# Designing a minibinder against a Fis-like protein

A small helical protein poses a problem of mixed chemistry: greasy and aromatic side chains lie close to polar and charged ones, and a binder has to cover the former without stranding the latter away from water. The target here was a putative Fis-like DNA-binding protein from Nitrospinota, possibly a single domain of it, and the binder was a helical miniprotein of 91 residues. All structures and outcomes were computed, and none was measured in an assay.

Target sequence: MDRTSKDIRTFLEKWLHKSVKQYVSSMDGNEKGDLYDLLVLGLEKPLLEMVLEETNGNQTKAANILGINRNTLRKKIHEHGIQCKVKV

Starting binder: SSVTERRIDAAFRALERAAAAYPEFLRMARRLRARYRELRRRGLSAFEAMMALDERMDELMEAVDSSGVPERVRRAVRRNLAKLRLLAMFD

Predicted starting complex, target first:
Amino acid sequence: MDRTSKDIRTFLEKWLHKSVKQYVSSMDGNEKGDLYDLLVLGLEKPLLEMVLEETNGNQTKAANILGINRNTLRKKIHEHGIQCKVKV
Amino acid sequence: SSVTERRIDAAFRALERAAAAYPEFLRMARRLRARYRELRRRGLSAFEAMMALDERMDELMEAVDSSGVPERVRRAVRRNLAKLRLLAMFD
């Protein structure tokens, strides 16, 4: 692994830490936030889209690659509004 | 994606609304959005564009933190700067 890849990883970690710290410090007690949606659910959608694209919409193969059962994947596809394509 | 860009634009607009009563801060916020759009037109990714704005965003936050503005304004500015940084990671 070269130093450039390590430098990028460290920078992304600092960027994430700064951003999350700033978000958390903006909260005022019982206010509802959207941090989970911004980071965790936001990453899940493009992950599912990329694996579905690489498997040409084959949800069984995609579920196997992702390590989740097909029913779970189907629910997540619906929740995220993902359109499955047969060909790229 | 177009969804992420709409969310980024919404965060810039919310930043401007938070600063609306404070001309210096509003001007700084508008310059951030204008520069972001210019960098995107030049072909930079949202993340690259936001990295280029990192120091200017820190300058705005520092100016607001050292001012006498209400806590609501400080928190709103801080929140939307954080959202801009977070949203740019997922373009």
């Amino acid at each position: 692994m070269d130093r450039t890849s390590k430098d990028i990883r460290t920078f992304l970690e600092k960027w994430l830490h700064k951003s999350v710290k700033q978000y958390v410090s903006s909260m005022d007690g019982n206010e509802k936030g959207d941090l989970y949606d911004l980071l965790v659910l936001g990453l899940e959608k493009p992950l599912l889209e990329m694996v579905l694209e690489e498997t040409n919409g084959n949800q069984t193969k995609a579920a196997n690659i992702l390590g989740i059962n097909r029913n779970t994947l189907r629910k997540k596809i619906h929740e995220h509004g993902i359109q499955c394509k047969v060909k790229v | 994606s177009s969804v992420t860009e709409r969310r980024i634009d919404a965060a810039f607009r919310a930043l401007e609304r938070a600063a609306a009563a404070y001309p210096e801060f509003l001007r700084m916020a508008r310059r951030l959005r204008a520069r972001y759009r210019e960098l995107r037109r030049r072909g930079l990714s949202a993340f690259e564009a936001m990295m280029a704005l990192d120091e200017r965003m820190d300058e705005l936050m520092e100016a607001v933190d050292s001012s006498g503005v209400p806590e609501r304004v400080r928190r709103a500015v801080r929140r939307n700067l954080a959202k801009l940084r977070l949203l740019a990671m997922f373009d």

Each trial made several changes to the reference, meaning the best design up to that point, and was compared with it. The changed residues were always the binder's.

## Trial 1: Arg75Trp + Ala82Leu + Phe90Ile

Predicted binding was reduced, though the comparison was uncertain because neither design could be placed reliably on the target. Positions 75 and 82 lay in helix 4, and 90 in the tail after it. There were no dependable contacts to explain the result, and the starting design remained the reference.

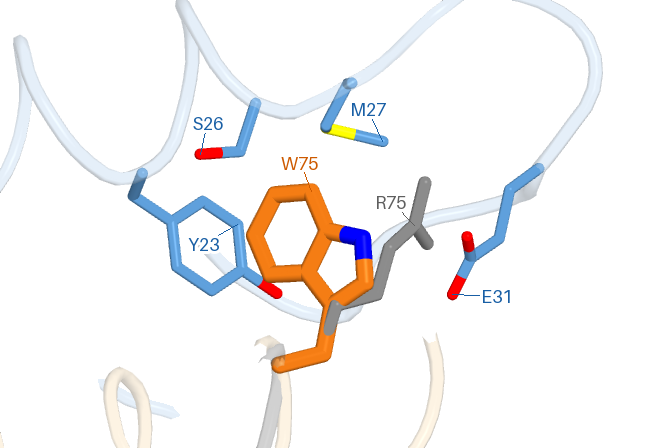
Arg75Trp near target Tyr23, Ser26, Met27 and Glu31, with the old binder laid onto the new pose; the old side chain is gray, the new one orange and the target's residues blue. These views use one predicted model apiece and draw its polar contacts as dashes; the text follows the consensus of the predictions, so the two can differ.

## Trial 2: Arg7Thr + Met50Ile + Asp91Gln

Computed binding went up sharply. The binder now had a well-defined position, with Thr7 in helix 1 against target Leu41, Ile50 in helix 3 against target Trp15, and the terminal Gln91 hydrogen-bonded to the backbone of target Gly42. Shedding charges beside a nonpolar surface may have helped, but no single change could be credited. This design became the reference.

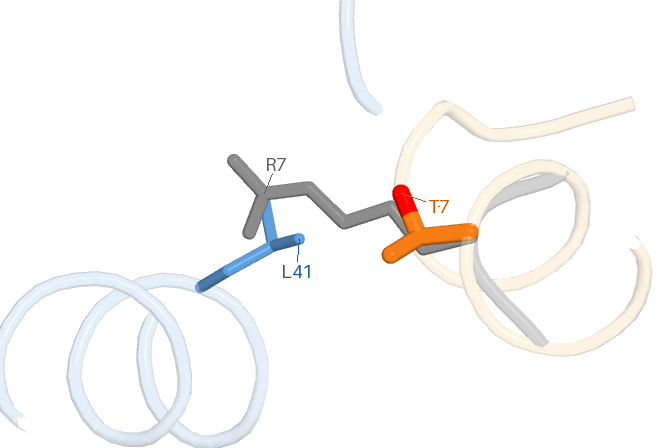
Arg7Thr beside target Leu41, with the old binder laid onto the new pose.

## Trial 3: Phe47Tyr + Leu86Ile + Leu87Ala

Predicted binding was much weaker. Phe47 in helix 3 had rested on target Phe11, Leu12 and Trp15. In helix 4, Leu86 had met target Ser19, Tyr23, Leu35 and Leu39, and Leu87 had met target Leu38. The variant had no reliable placement, perhaps because an added hydroxyl, a shifted branch and a shortened side chain together spoiled this hydrophobic fit.

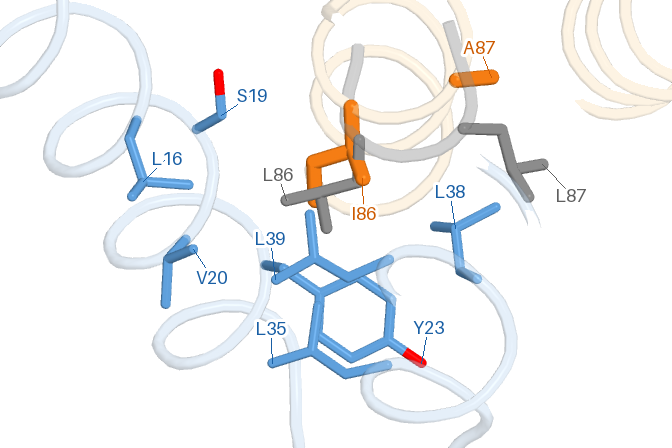
Leu86Ile + Leu87Ala with target Ser19, Tyr23, Leu35, Leu38 and Leu39.

## Trial 4: Thr4Val + Arg78Val + Lys83Arg

Predicted affinity was higher. In helix 1, Val4 traded threonine's hydrogen bond to target His80 for nonpolar contact with target Leu41. Val78 in helix 4 kept target Gln22 and Ser26 but let go of Ser25. Arg83, like the lysine, lay along target Tyr23 and Leu38 and formed a salt bridge with Asp34.

Binder Met61 also reached target Gln22, while the backbone of binder Ala82 lost its hydrogen bond to that residue. Better coverage of Leu41 was one plausible contribution, and all three changes were carried forward.

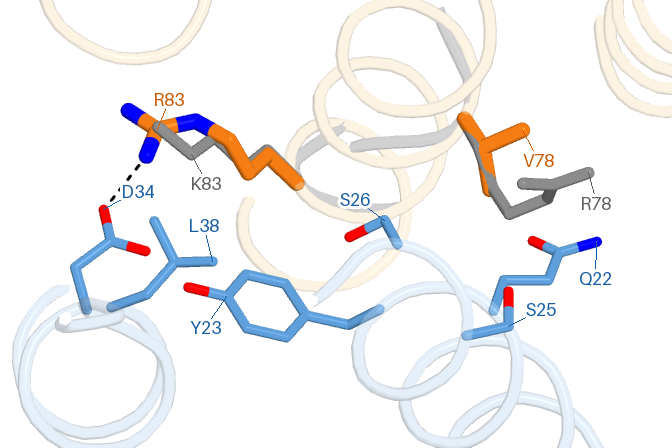
Lys83Arg + Arg78Val with target Gln22, Tyr23, Ser26, Asp34 and Leu38.

## Trial 5: Asp54Pro + Leu87Phe + Phe90Tyr

These changes were predicted to weaken binding severely. Asp54 had touched target Trp15 and paired with Lys18; proline removed the charge and probably strained helix 3. Larger side chains also replaced Leu87, on target Leu38, and Phe90, on target Gly42 and Leu43. No trustworthy complex remained to show which mattered most.

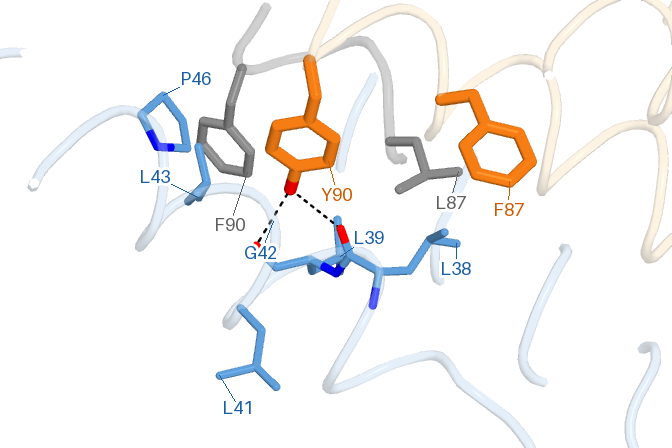
Phe90Tyr + Leu87Phe with target Leu38, Leu41, Gly42 and Leu43.

## Trial 6: Ser1Phe + Ser2Ala + Arg83Tyr

Computed binding went down steeply, and the binder's position became uncertain. At the N-terminus, Ser1 had made no steady contact and Ser2 had touched target His80. The likelier cause was Tyr83, which could not replace arginine's salt bridge to target Asp34.

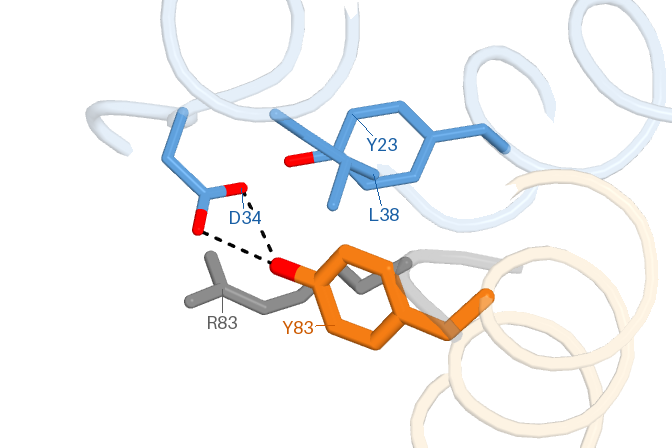
Arg83Tyr with target Tyr23, Asp34 and Leu38.

## Trial 7: Ser2Thr + Arg75Asp + Leu86Arg

Predicted affinity was far lower, with no credible binding arrangement. Ser2 had lain against target His80, and Arg75 against target Ser26 and Asp28, where another aspartate might be repelled. Arg86 probably cost more, since it put a charge where leucine had nestled among target Ser19, Tyr23, Leu38 and Leu39.

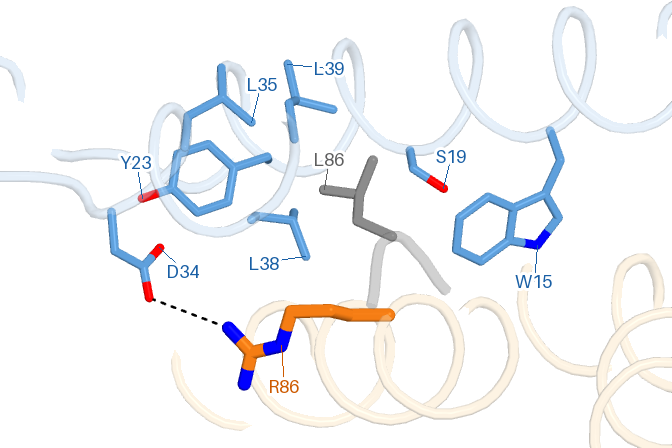
Leu86Arg with target Ser19, Tyr23, Leu35, Leu38 and Leu39.

## Trial 8: Ala11Val + Met51Val + Arg75Asn

Predicted binding was improved. Position 11 in helix 1 made no steady target contact before or after. Val51 in helix 3 preserved methionine's contacts with target Phe11 and Trp15, and Asn75 kept target Ser26 while losing Asp28.

The new contacts arose elsewhere: binder Arg74 hydrogen-bonded to the backbone of target Ser25, binder Arg85 reached target Ser19, and binder Met89 reached target Leu12. Binder Val3 and Arg83 slipped off target Leu41 and Tyr23, respectively. This suggested a small reseating of the binder, and the design became the reference.

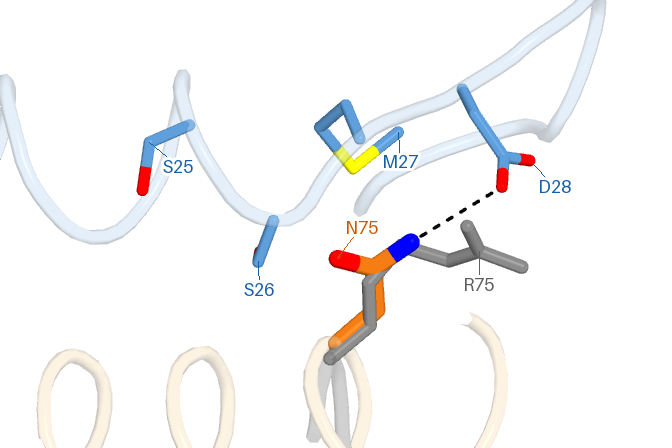
Arg75Asn with target Ser25, Ser26, Met27 and Asp28.

## Trial 9: Ala82Leu + Arg83Leu + Phe90Met

Predicted binding was greatly reduced, and the complex could no longer be modelled with confidence. Ala82 had sat against target Gln22 and Tyr23, possibly with no room for leucine. Leu83 could not pair with target Asp34, and Met90 removed the flat ring that had covered target Gly42 and Leu43.

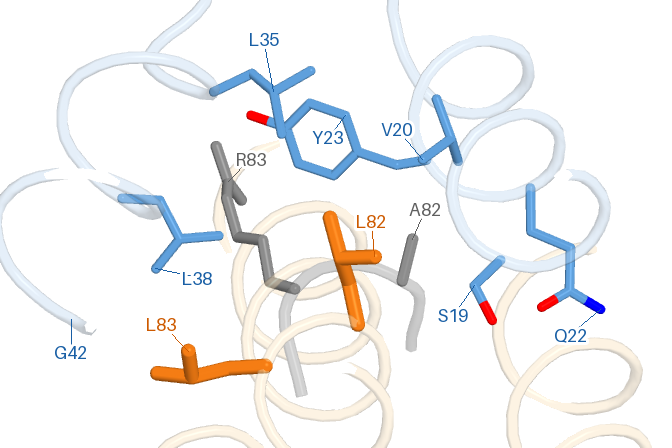
Ala82Leu + Arg83Leu with target Gln22, Tyr23, Leu35 and Leu38.

## Trial 10: Val4Ile + Asn75Leu + Arg79His

Computed binding went down a long way. Arg79 in helix 4 had lain across target Tyr23, Ser26 and Met27, hydrogen-bonding to the side chain and backbone of Ser26 and forming a salt bridge with Glu31. In the variant the binder shifted: Leu75 took over that patch, and His79 met target Asp34 and Leu38.

Ile4 lost target Leu41, and binder Val3 lost target Glu79 and His80. Binder Asp54 and Asp58 gained hydrogen bonds to target Trp15 and Gln22, respectively, but these apparently did not make up for the losses.

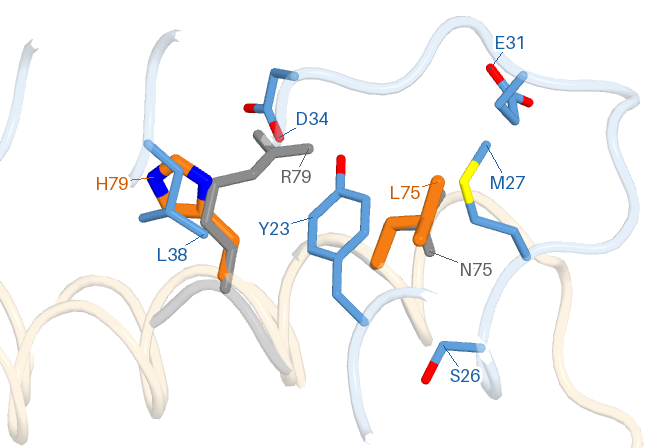
Arg79His + Asn75Leu with target Tyr23, Ser26, Glu31, Asp34 and Leu38, with the old binder laid onto the new pose.

## Trial 11: Arg74His + Val78Gln + Leu86Phe

Predicted binding was essentially unchanged. His74 lost the hydrogen bond to the backbone of target Ser25, while Gln78 gained one to the backbone of target Ser26. Phe86 kept target Leu38 and Leu39 and exchanged Ser19 and Tyr23 for Leu16, Val20 and Leu35, so this pocket could apparently hold an aromatic ring. Other contacts came and went, and the reference stayed in place.

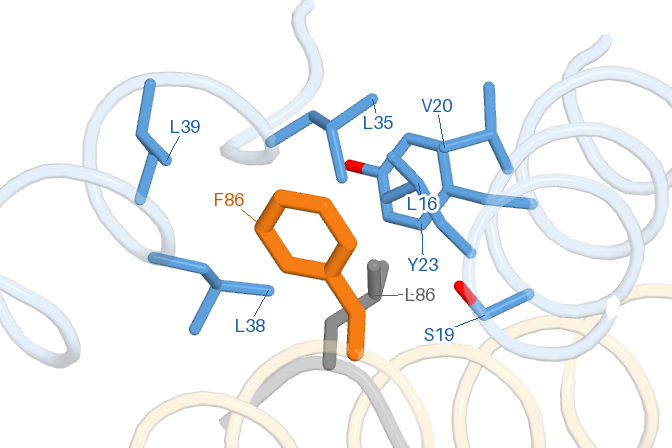
Leu86Phe with target Leu16, Val20, Leu35, Leu38 and Leu39.

## Trial 12: Val4Thr + Arg6Lys + Glu71Tyr

The combination was predicted to weaken binding markedly. Thr4 only grazed target Leu41, Lys45 and His80, Lys6 lost arginine's faint contact with target Glu79, and binder Val3 left target His80. Tyr71 in helix 4 merely brushed target Ser25. Helix 1 seemed to have loosened, although threonine had been tolerated at position 4 earlier and the contacts did not fully explain so large a drop.

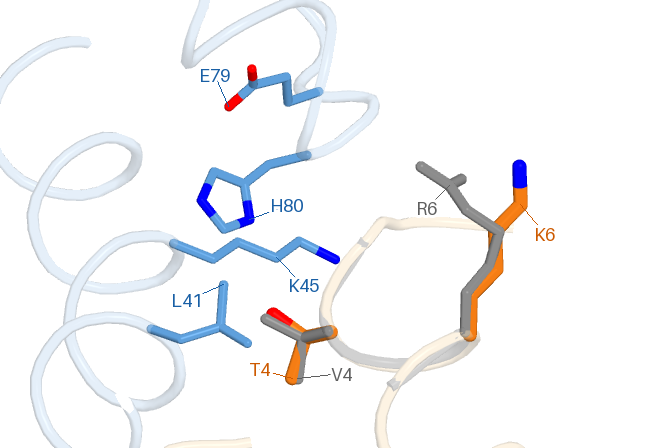
Val4Thr + Arg6Lys with target Leu41, Lys45, Glu79 and His80.

## Trial 13: Ser2Lys + Asp58Gln + Arg74Gln

Predicted affinity was lower. Lys2 only skimmed target Glu79 and His80, although binder Ser1 gained contacts with His80 and Lys45 there. Gln74 lost the bond to target Ser25. In helix 3, Gln58 gave up the salt bridge to target Lys18, and binder Asp54 lost its own as well. Leaving that lysine unpaired was a plausible cause.

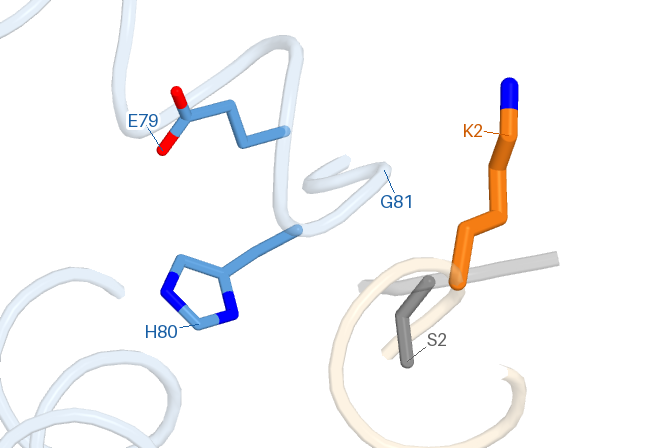
Ser2Lys with target Glu79, His80 and Gly81.

## Trial 14: Arg74Asn + Ala82Gly + Arg85Ile

Predicted binding was far weaker, leaving no dependable model of the complex. Arg85 in helix 4 had lain along target Trp15 and Ser19 and hydrogen-bonded to Gln22, despite the like charge of nearby Lys18. Isoleucine lacked that reach and polar tip. Gly82 removed the methyl facing target Gln22 and Tyr23 and may have softened the helix, while Asn74 shortened the side chain that had reached target Ser25.

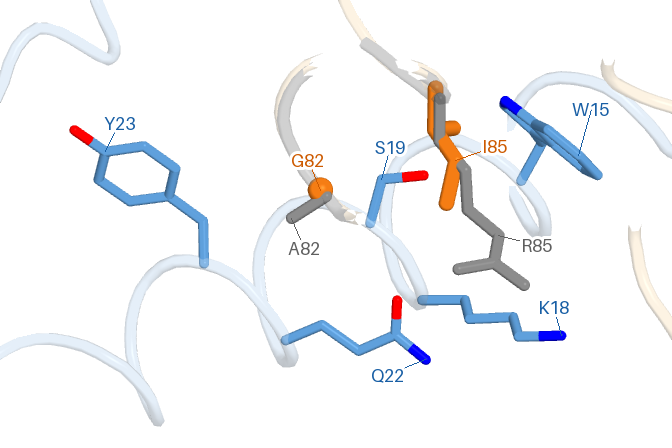
Arg85Ile + Ala82Gly with target Trp15, Lys18, Gln22 and Tyr23, with the variant laid onto the earlier design's pose.

## Trial 15: Ile50Gln + Arg74Leu + Phe90Ile

Computed binding went down heavily. Gln50 still touched target Trp15, but brought a polar amide to the ring. Ile90 kept target Leu43 and reached Leu12 and Pro46 while leaving Gly42, and binder Met89 lost target Leu12. Leu74 made no steady contact, but neither had His74 in trial 11, so a poorer hydrophobic fit at 50 or 90 seemed the likelier cause.

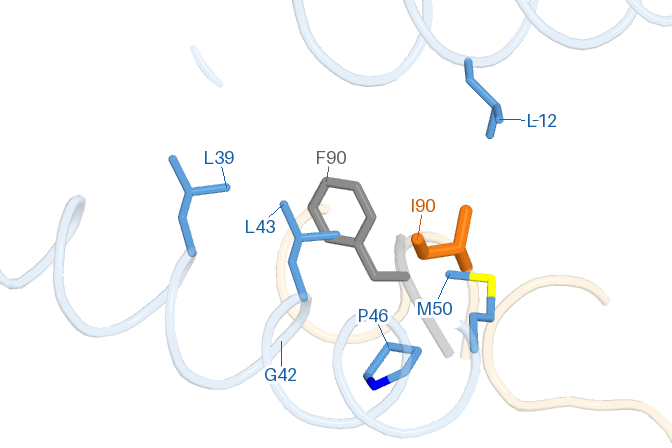
Phe90Ile with target Leu12, Gly42, Leu43 and Pro46.

## Trial 16: Phe47Trp + Arg83Lys + Leu86Arg

Predicted affinity was much lower, and the binder had no clear placement. Lys83 had paired with target Asp34 in an earlier reference, making it the least likely cause. Arg86 again brought charge to the pocket by target Leu38 and Leu39, and Trp47 may have been too bulky against target Phe11, Leu12 and Trp15.

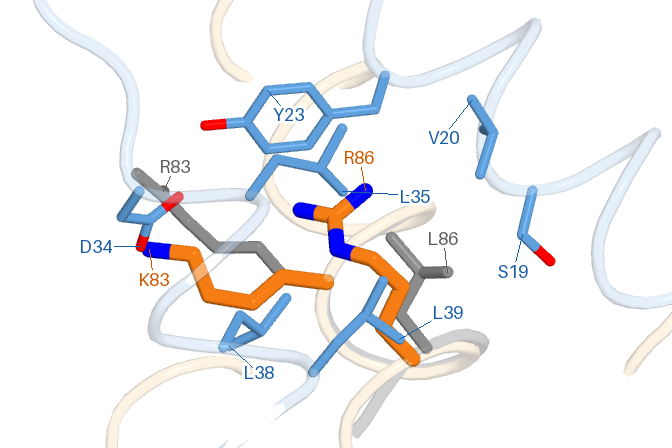
Leu86Arg + Arg83Lys with target Tyr23, Asp34, Leu38 and Leu39, with the variant laid onto the earlier design's pose.

## Trial 17: Phe47Val + Arg74Leu + Leu87Asp

Computed binding went down drastically, and no convincing complex emerged. Val47 was probably too small to span target Phe11, Leu12 and Trp15. Asp87 put a carboxylate where leucine had met target Leu38 and Leu41, and Leu74 could not supply arginine's hydrogen bond to target Ser25.

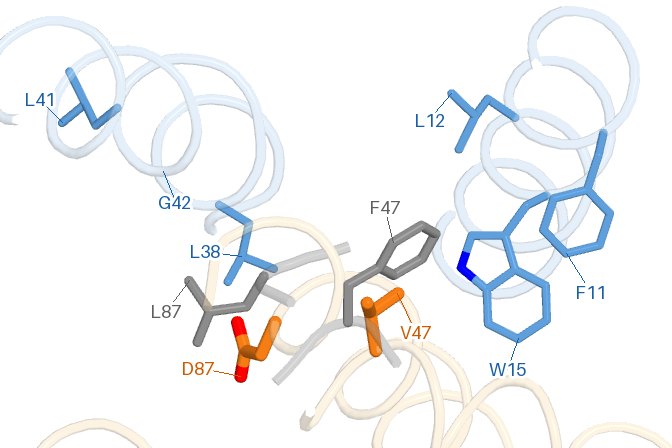
Phe47Val + Leu87Asp with target Phe11, Leu12, Trp15, Leu38 and Leu41.

## The final design

The best design came from trial 8 and carried Thr4Val + Arg7Thr + Ala11Val + Met50Ile + Met51Val + Arg75Asn + Arg78Val + Lys83Arg + Asp91Gln. Its predicted binding was far stronger than the starting design's, and its interface was modelled with confidence.

Final binder: SSVVERTIDAVFRALERAAAAYPEFLRMARRLRARYRELRRRGLSAFEAIVALDERMDELMEAVDSSGVPERVRNAVVRNLARLRLLAMFQ

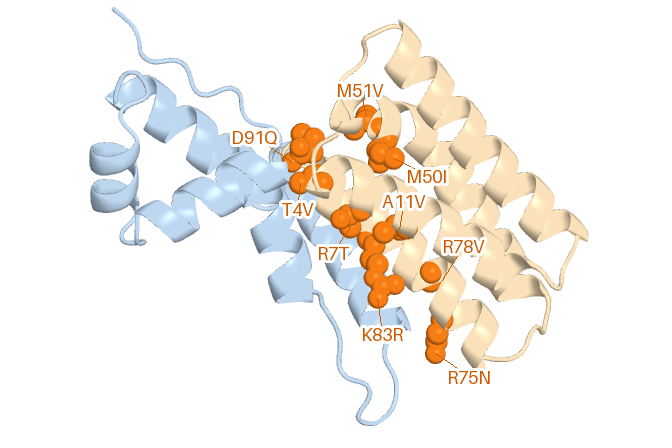
The whole final complex, with the target pale blue, the binder pale orange and the side chains that differ from the start as orange spheres.

## What this target wants from a binder

The predictions favored a close hydrophobic fit with polar partners around it, though grouped changes left each position's role an inference. Binder Phe47, Ile50, Val51 and Met89 covered the target's Phe11, Leu12 and Trp15 patch. Position 86 took leucine or phenylalanine against target Leu38 and Leu39, flanked by a small Ala82 and by Leu87. Phe90 covered target Gly42 and Leu43, and the compact Val4 and Thr7 met target Leu41.

Around this core, the favored designs had Asp54 and Asp58 for target Lys18, Arg79 for target Ser26 and Glu31, a positive charge at 83 for target Asp34, and Arg85 for target Gln22. Binder positions 74 and 78 appeared more forgiving.

The predictions argued against charge at binder positions 86 and 87, proline in helix 3, and removal of the salt bridges. Every variant that replaced Phe47, Ala82, Leu87 or Phe90 also had weaker predicted binding, even when the replacement was chemically similar.